Nanobody substitutions against Desulfurococcus V-type ATP synthase subunit F

The target is subunit F of the V-type ATP synthase from Desulfurococcus: MRKGRVLVIGDEYLALIGAAGGAHSIVYHNCGETTGKLREVASDYAVLITYKDILSECREILSLIDEEKTLIVELEKPREVSEARVREYYTEIARRYLGMEIPV

The starting nanobody, numbered sequentially along its chain, is: QVQLVESGGGVVQPGRSLRLSCAASGFTFNNGQMGWYRQAPGKQRELVASIIGFTGATNYADSVKGRFTISRDNSKNTMYLQMNSLKPEDTAVYYCATSSLLGPLSESDYHWGQGTQVTVSS

Computed backbone of the complex, before any changes:
Amino acid sequence: MRKGRVLVIGDEYLALIGAAGGAHSIVYHNCGETTGKLREVASDYAVLITYKDILSECREILSLIDEEKTLIVELEKPREVSEARVREYYTEIARRYLGMEIPV
Amino acid sequence: QVQLVESGGGVVQPGRSLRLSCAASGFTFNNGQMGWYRQAPGKQRELVASIIGFTGATNYADSVKGRFTISRDNSKNTMYLQMNSLKPEDTAVYYCATSSLLGPLSESDYHWGQGTQVTVSS
């Protein structure tokens, strides 16, 4: 029985891709809600994937993880309006960090 | 503290309907995942239906597809299971379950209700 070794904290899109790739995921809305959820979760993740602006807004996330055991991957949120370029961005993240193919 | 209270169980004849309710406190359904599980005597707890809060995407066990419908009312913080065309094999204790996490979850990743009995017999 496998549990997520990767935690994803992001918008709805990143969180769903993480979940489809077998990660545990949290959808970020605000710092207080997110840190409340993190306190309920066991801290046995090898990788945290999140956006840079989430960590900038909510530095408390870092205090809830053991940075000696958890690699933190900070992504740039895509700003493209093109569906194809946004899809390519998330396909690359899924392949690189989650080991999955995203259907076209 | 998360609390889940199931209601709506009872004894009904085959072919009839029941609607189960799960009222939540300390948890908001809008961005997690939630579902209904059932356990018949001597059997393991099995997934019946699940829903992802913010997308509304649903999943059903094959044995209940077309007969059961999961839904929610976020304004009342309540999840429902509409059970139509009930069969004797649907007899079980039905549990509501929720998690703030998305993704593949084990039983320890959920908060569980106390259960409500559904009995389908002549």

All structures and effects described here are computed predictions of the binding interface, not measurements.

The first design changes the binder's Asn31 to Asp in CDR1 and Leu101 to Phe in CDR3. Asn31 hydrogen-bonds to target His29 and Glu33, while Leu101 rests against target His24, Ile26 and Val41. The pair is predicted to be neutral, so the starting nanobody remains the current lead. Asp31 keeps the His29 bond and forms a salt bridge with target Lys37, a gain perhaps offset by the like charge of Glu33. Phe101 additionally reaches target Lys37 and Leu38. Elsewhere, binder Asp109 gains polar contacts with target Arg5 and His24, while binder Pro104 loses its backbone hydrogen bond to His24.

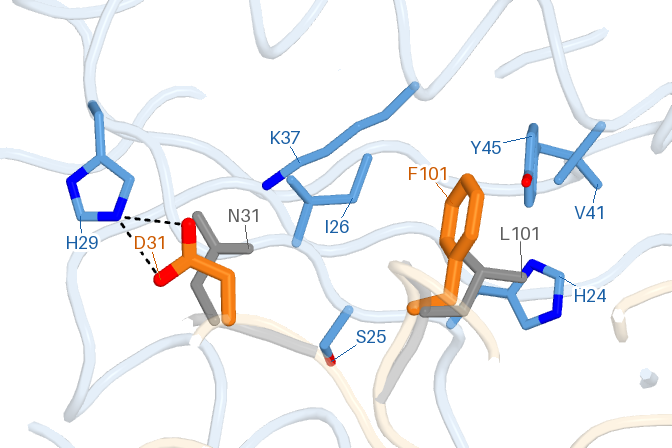
Asn31 to Asp and Leu101 to Phe, with old side chains gray, new ones orange, and target residues including His24, His29 and Lys37 blue. Dashes in these pictures mark polar contacts in a single prediction; a bond that most other predictions lack is treated as absent in the text.

In CDR3, Ser100 to Thr is paired with Leu105 to Gln. The original residues touch target Lys37 and His24, respectively. This design scores far below the current lead. It cannot be placed reliably on the target, so contacts offer no explanation.

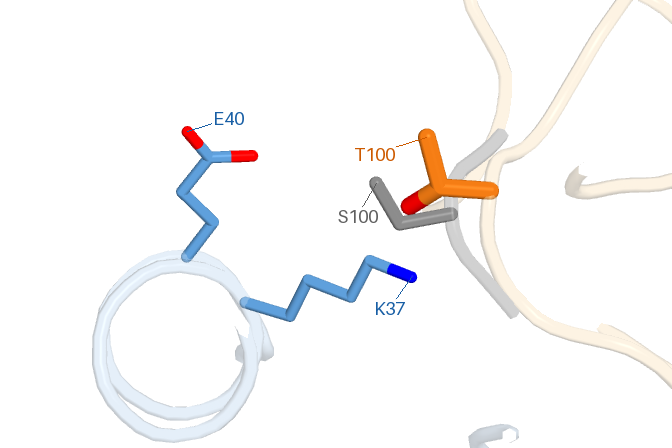
Ser100 to Thr, beside target Lys37 and Glu40.

Asp109 to Gln alters a CDR3 residue that only grazes target His24. The predicted effect is strongly negative. No dependable binding mode emerges, and such a marginal contact does not account for the loss.

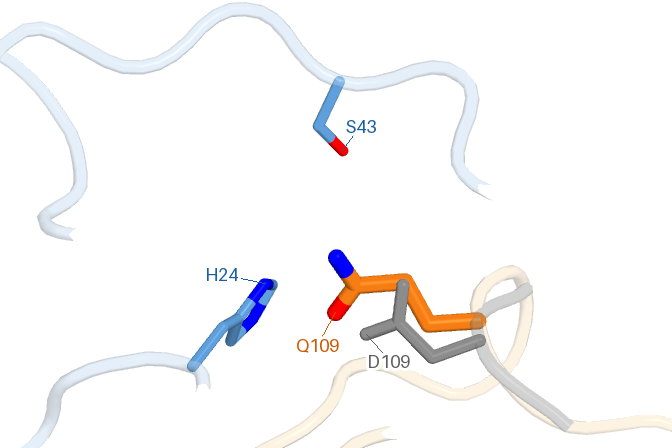
Asp109 to Gln, with target His24 and Ser43.

The next design combines Phe54 to His in CDR2 with Ser106 to Trp in CDR3. Phe54 lies against target Glu12, Leu16 and Val27, whereas Ser106 has no consistent partner. The combination is predicted to be strongly deleterious, leaving the binder's position uncertain. Either the more polar ring at 54 or the bulk at 106 could be responsible.

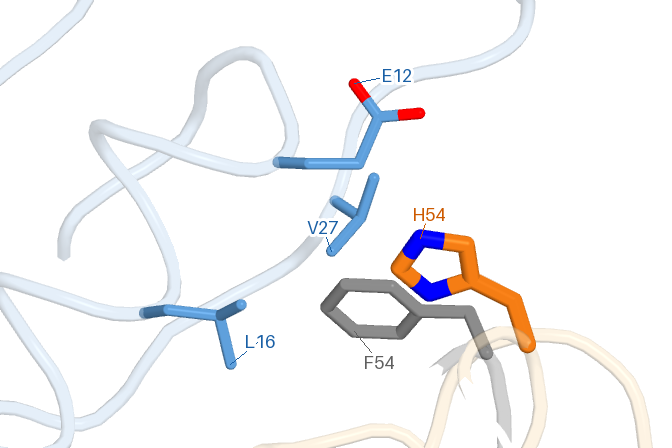
Phe54 to His, near target Glu12, Leu16 and Val27.

Two binder leucines change together, Leu101 to Ala and Leu105 to Asp. Both touch target His24, and Leu101 also meets Ile26 and Val41. The result scores far below the current lead, with no well-defined complex. Alanine is probably too short to span the target's strand and helix there, and aspartate puts a charge in place of a nonpolar contact, but their effects cannot be separated.

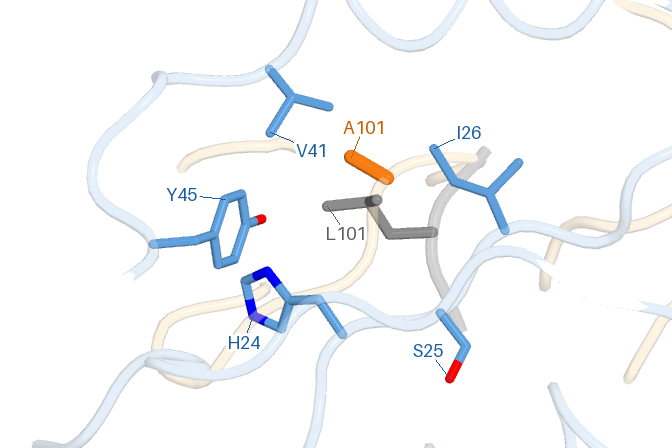
Leu101 to Ala, laid onto the earlier design's pose, with target His24, Ile26 and Val41.

Phe54 to Lys changes only the binder residue covering target Glu12, Leu16 and Val27. The design scores far below the current lead and yields no trustworthy complex. Despite the nearby glutamate, a charged, flexible chain is probably a poor partner for the nonpolar Leu16 and Val27.

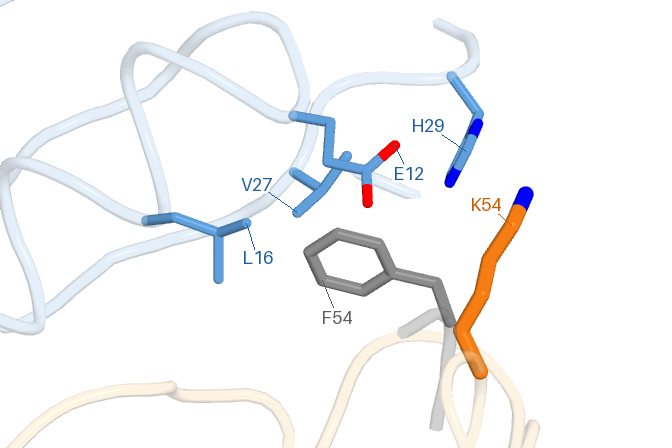
Phe54 to Lys, with target Glu12, Leu16, Val27 and His29.

Leu102 to Ile reshapes a CDR3 residue that lies against target Ser25 and shares a backbone hydrogen bond with it. The substitution is predicted to be beneficial, and this design becomes the current lead. Ile102 preserves the backbone bond, while its side chain now meets target Ala19. Branching closer to the backbone may suit both the pairing with the target strand and the fit against the neighboring helix.

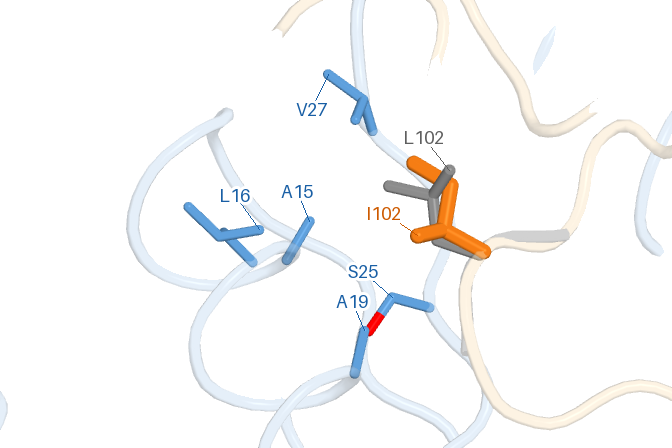
Leu102 to Ile, among target Leu16, Ala19 and Ser25.

With Ile102 in place, Asp109 to Tyr is combined with His111 to Tyr in CDR3. Asp109 sits at the fringe of target Arg5, His24 and Ser43, and His111 hydrogen-bonds to target Glu40. The predicted effect is large and negative, and the binder's placement is unresolved. Disrupting the bond to Glu40 is one plausible cause, though this pair alone cannot establish it.

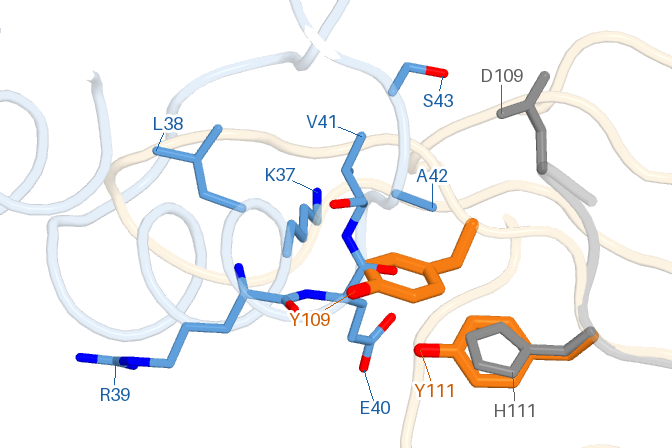
Asp109 to Tyr and His111 to Tyr, laid onto the earlier design's pose, near target Glu40, Val41 and Ser43.

Leu105 to Thr shortens a binder side chain that rests on target His24. This is predicted to be strongly deleterious, with no reliable docking. The histidine ring seems to need the larger nonpolar cover of leucine, which also fits the paired designs carrying glutamine or aspartate here.

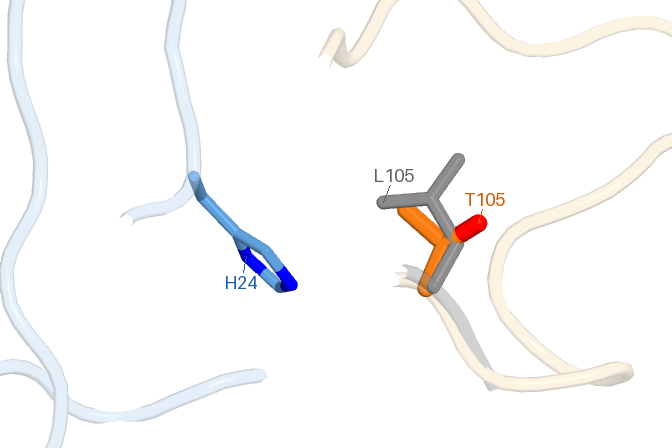
Leu105 to Thr, beside target His24.

Another design joins Asn31 to His with Ile102 to Met. Binder Asn31 bonds to target His29 and Glu33, and Ile102 touches target Ala19 while pairing with the Ser25 backbone. It scores below the current lead. His31 keeps the Glu33 bond but only leans on His29. Met102 retains the backbone pairing and trades Ala19 for target Ala15, Leu16 and Ser25. Either the lost hydrogen bond or the shifted packing may be the cost.

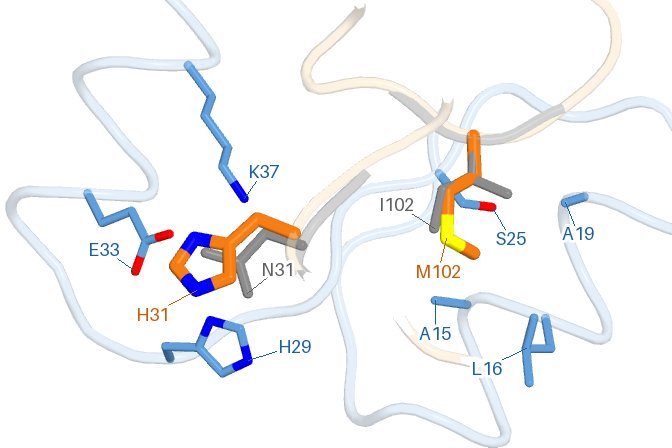
Asn31 to His and Ile102 to Met, with target Ala19, Ser25, His29 and Glu33.

Leu101 to Phe now appears alone, at the binder position contacting target His24, Ile26 and Val41. Its predicted effect is negative. The ring touches the same three residues, and binder Ile102 gains contacts with target Ala15, Leu16 and Ser25. However, target His24 loses both its hydrogen bond from the Pro104 backbone and its contact with Leu105, suggesting that the larger ring displaces the rest of the loop.

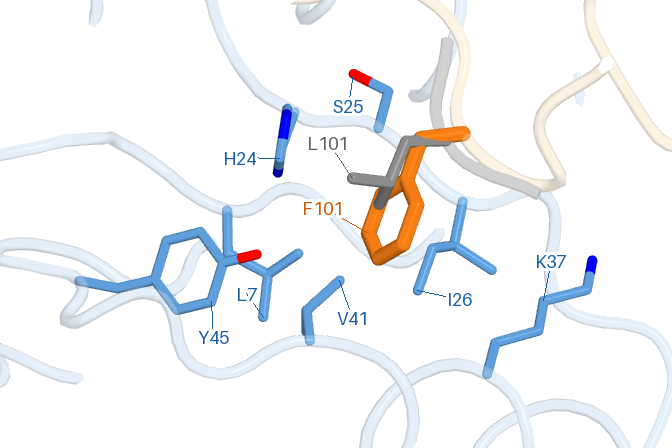
Leu101 to Phe, among target His24, Ile26 and Val41.

The same Leu101 to Phe substitution is next accompanied by Thr55 to Trp, at a CDR2 position touching target Leu16. Together they score far below the current lead and give no credible arrangement. Since Phe101 alone costs less, tryptophan appears to add to the penalty, perhaps through its bulk.

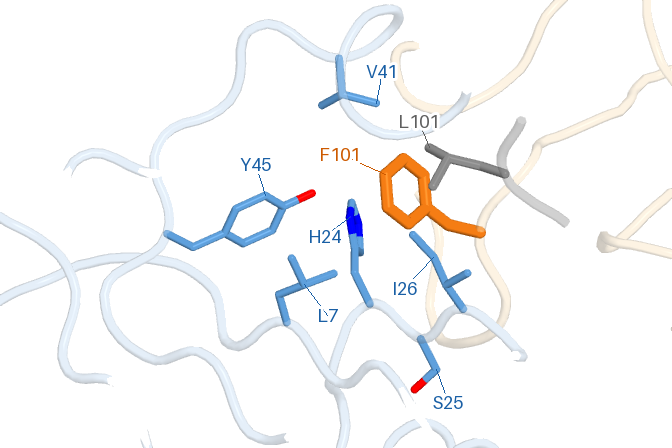
Leu101 to Phe, with target His24, Ile26, Val41 and Tyr45.

Phe54 to Arg replaces the binder's ring over target Glu12, Leu16 and Val27. The substitution is predicted to be deleterious. Arg54 leaves that patch for target His29 and forms no salt bridge with Glu12, while binder Thr55 loses its contact with Leu16. As with lysine, a positive charge seems a poor exchange for nonpolar packing.

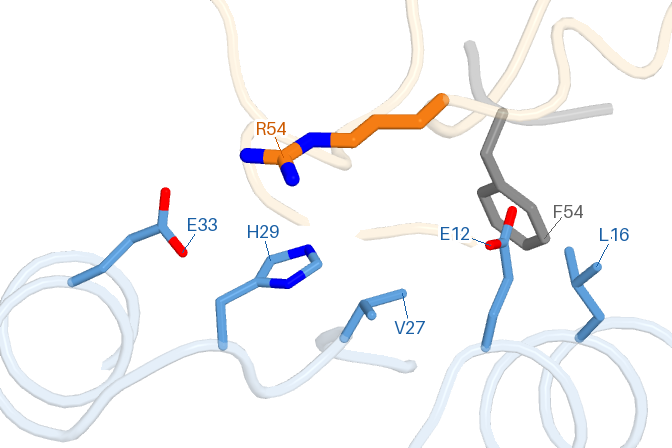
Phe54 to Arg, near target Glu12, Leu16, Val27 and His29.

Thr55 to Val comes with Gly103 to Arg. Binder Thr55 contacts target Leu16, and Gly103, in CDR3, just brushes target Ala19 and Ala23. The predicted effect is strongly negative, and the complex is too uncertain to interpret. The loop may need glycine's small size or flexibility, although valine could also contribute.

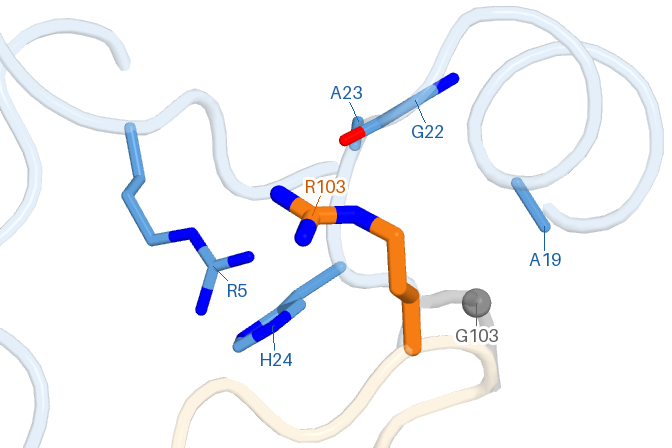
Gly103 to Arg, laid onto the earlier design's pose, near target Ala19, Gly22 and Ala23.

Leu101 to Ser puts a small polar side chain where the binder meets target His24, Ile26 and Val41. This design scores far below the current lead and has no settled position on the target. Serine probably leaves the hydrophobic Ile26 and Val41 uncovered.

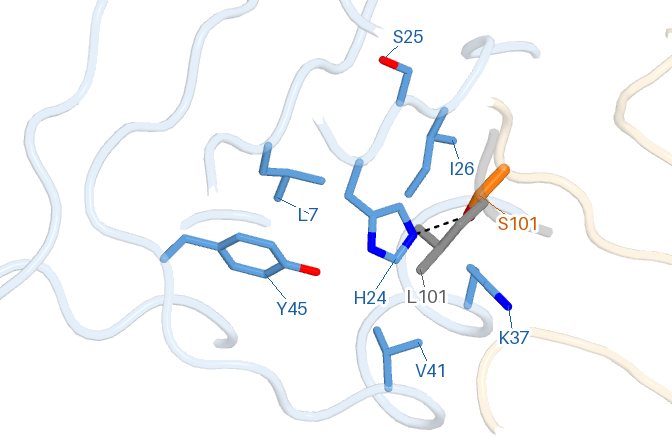
Leu101 to Ser, with target His24, Ile26 and Val41.

Leu101 to Ser is then paired with Ile102 to Val, which trims the binder residue beside target Ala19 and Ser25. The pair is predicted to be strongly deleterious, again without a dependable structure. Serine alone already produces a large loss, so little can be concluded about valine.

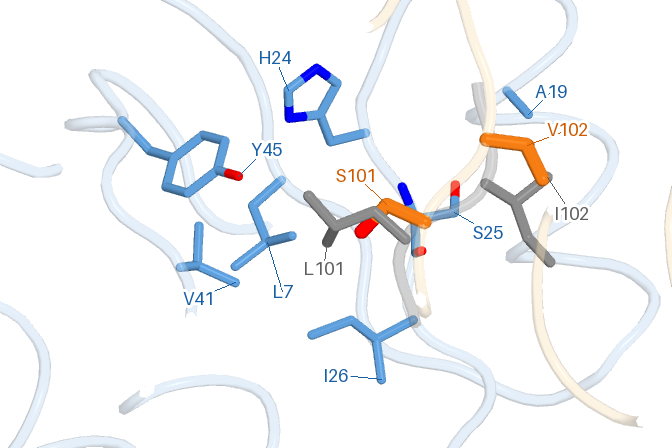
Leu101 to Ser and Ile102 to Val, laid onto the earlier design's pose, with target Ala19, Ser25, Ile26 and Val41.

Asn31 to Glu and Thr55 to Ile alter, respectively, the binder's hydrogen-bond partner for target His29 and Glu33 and its contact with target Leu16. The design scores below the current lead. Ile55 still touches Leu16, and Glu31 still bonds to His29, but the Glu33 bond is gone. A likely contributor is that a carboxylate cannot donate a hydrogen bond as asparagine's amide does.

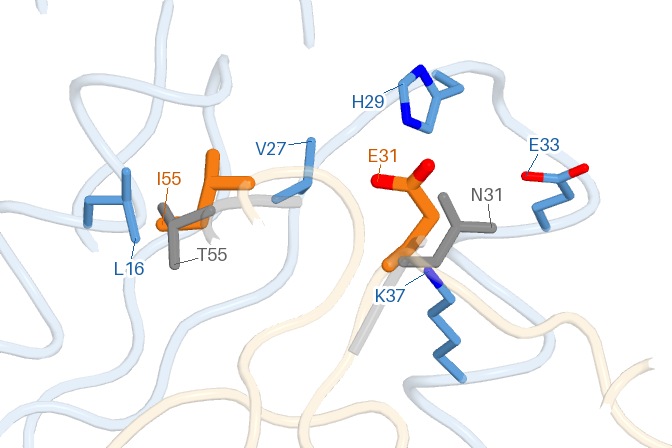
Asn31 to Glu and Thr55 to Ile, with target Leu16, His29 and Glu33.

Phe54 to Ile is combined with Ser100 to Pro. Binder Phe54 covers target Glu12, Leu16 and Val27, and Ser100 touches target Lys37. The predicted effect is positive, and both substitutions join Ile102 in the current lead. Pro100 reaches target Glu40 as well as Lys37, whereas Ile54 retains only the Glu12 contact. Proline may stiffen CDR3 against the helix while isoleucine keeps position 54 nonpolar, but neither is tested alone.

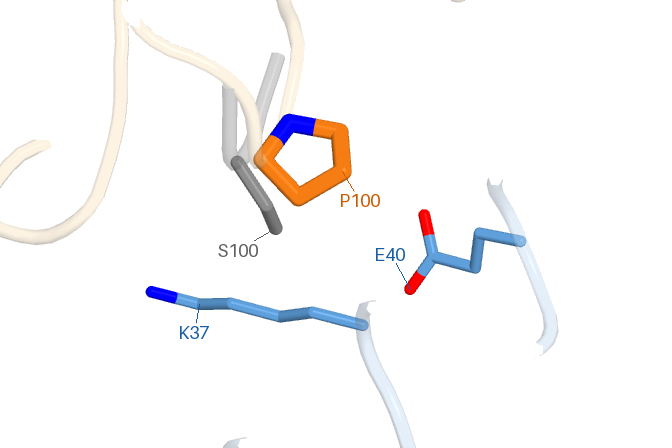
Ser100 to Pro, beside target Lys37 and Glu40.

On that background, Thr55 to Asn is paired with Asp109 to Tyr. Binder Thr55 rests on target Leu16, and Asp109 makes only glancing contact with target His24 and Ser43. The pair is predicted to be beneficial and becomes the current lead. Asn55 keeps the Leu16 contact, while Tyr109 lies against target His24, Val41 and Ser43 and hydrogen-bonds to Ser43. This wider interface plausibly helps, though the two effects are not separated. It also suggests that the earlier loss with Tyr109 came from His111 to Tyr or from the different background.

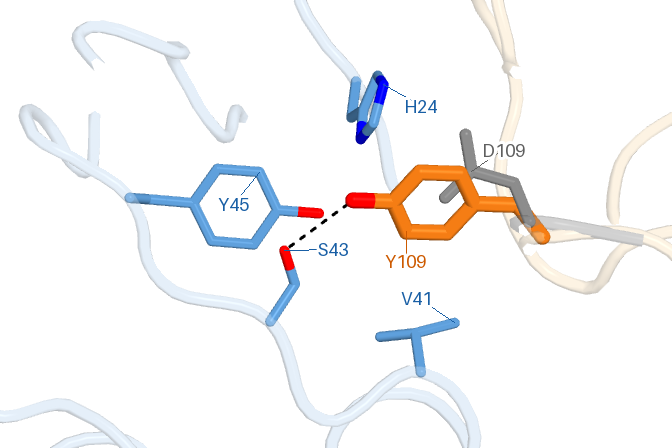
Asp109 to Tyr, with target His24, Val41, Ser43 and Tyr45.

The best design overall carries Phe54 to Ile, Thr55 to Asn, Ser100 to Pro, Leu102 to Ile and Asp109 to Tyr. It scores far above the starting nanobody, and its interface is predicted with confidence. Its sequence is: QVQLVESGGGVVQPGRSLRLSCAASGFTFNNGQMGWYRQAPGKQRELVASIIGINGATNYADSVKGRFTISRDNSKNTMYLQMNSLKPEDTAVYYCATSPLIGPLSESYYHWGQGTQVTVSS

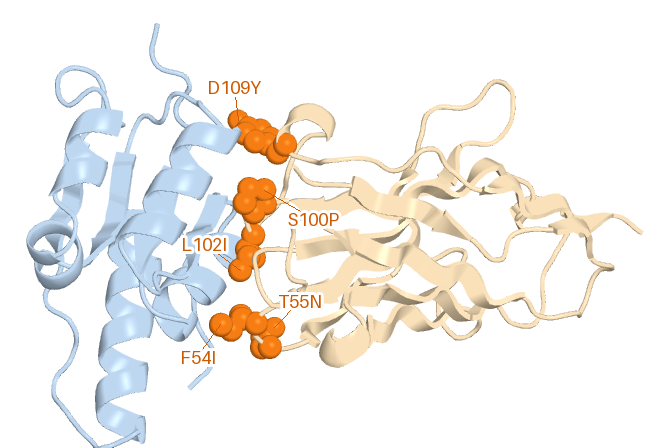
The whole final complex, with the target pale blue, the binder pale orange and the substituted side chains as orange spheres.

The predictions favor a binder whose CDR3 lays nonpolar side chains along the target's His24 to Ile26 strand and the neighboring helices. Binder position 101 prefers leucine against target His24, Ile26 and Val41, with phenylalanine worse and serine much worse. Position 102 suits isoleucine, which touches target Ala19 while its backbone pairs with Ser25, and position 105 prefers leucine over target His24. Around this core, the best design sets Pro100 against target Lys37 and Glu40, Pro104 against Gly22 and Tyr109 across His24, Val41 and Ser43, with His111 bonded to Glu40. In CDR2, it places the nonpolar Ile54 on target Glu12 and Val27, with Ile52 and Asn55 on Leu16.

The predictions disfavor positive charge at binder position 54 and small polar side chains at 101 or 105. Evidence from paired substitutions, which is less certain, also argues against tryptophan at 55 and for leaving the binder's Asn31, Gly103 and His111 unchanged.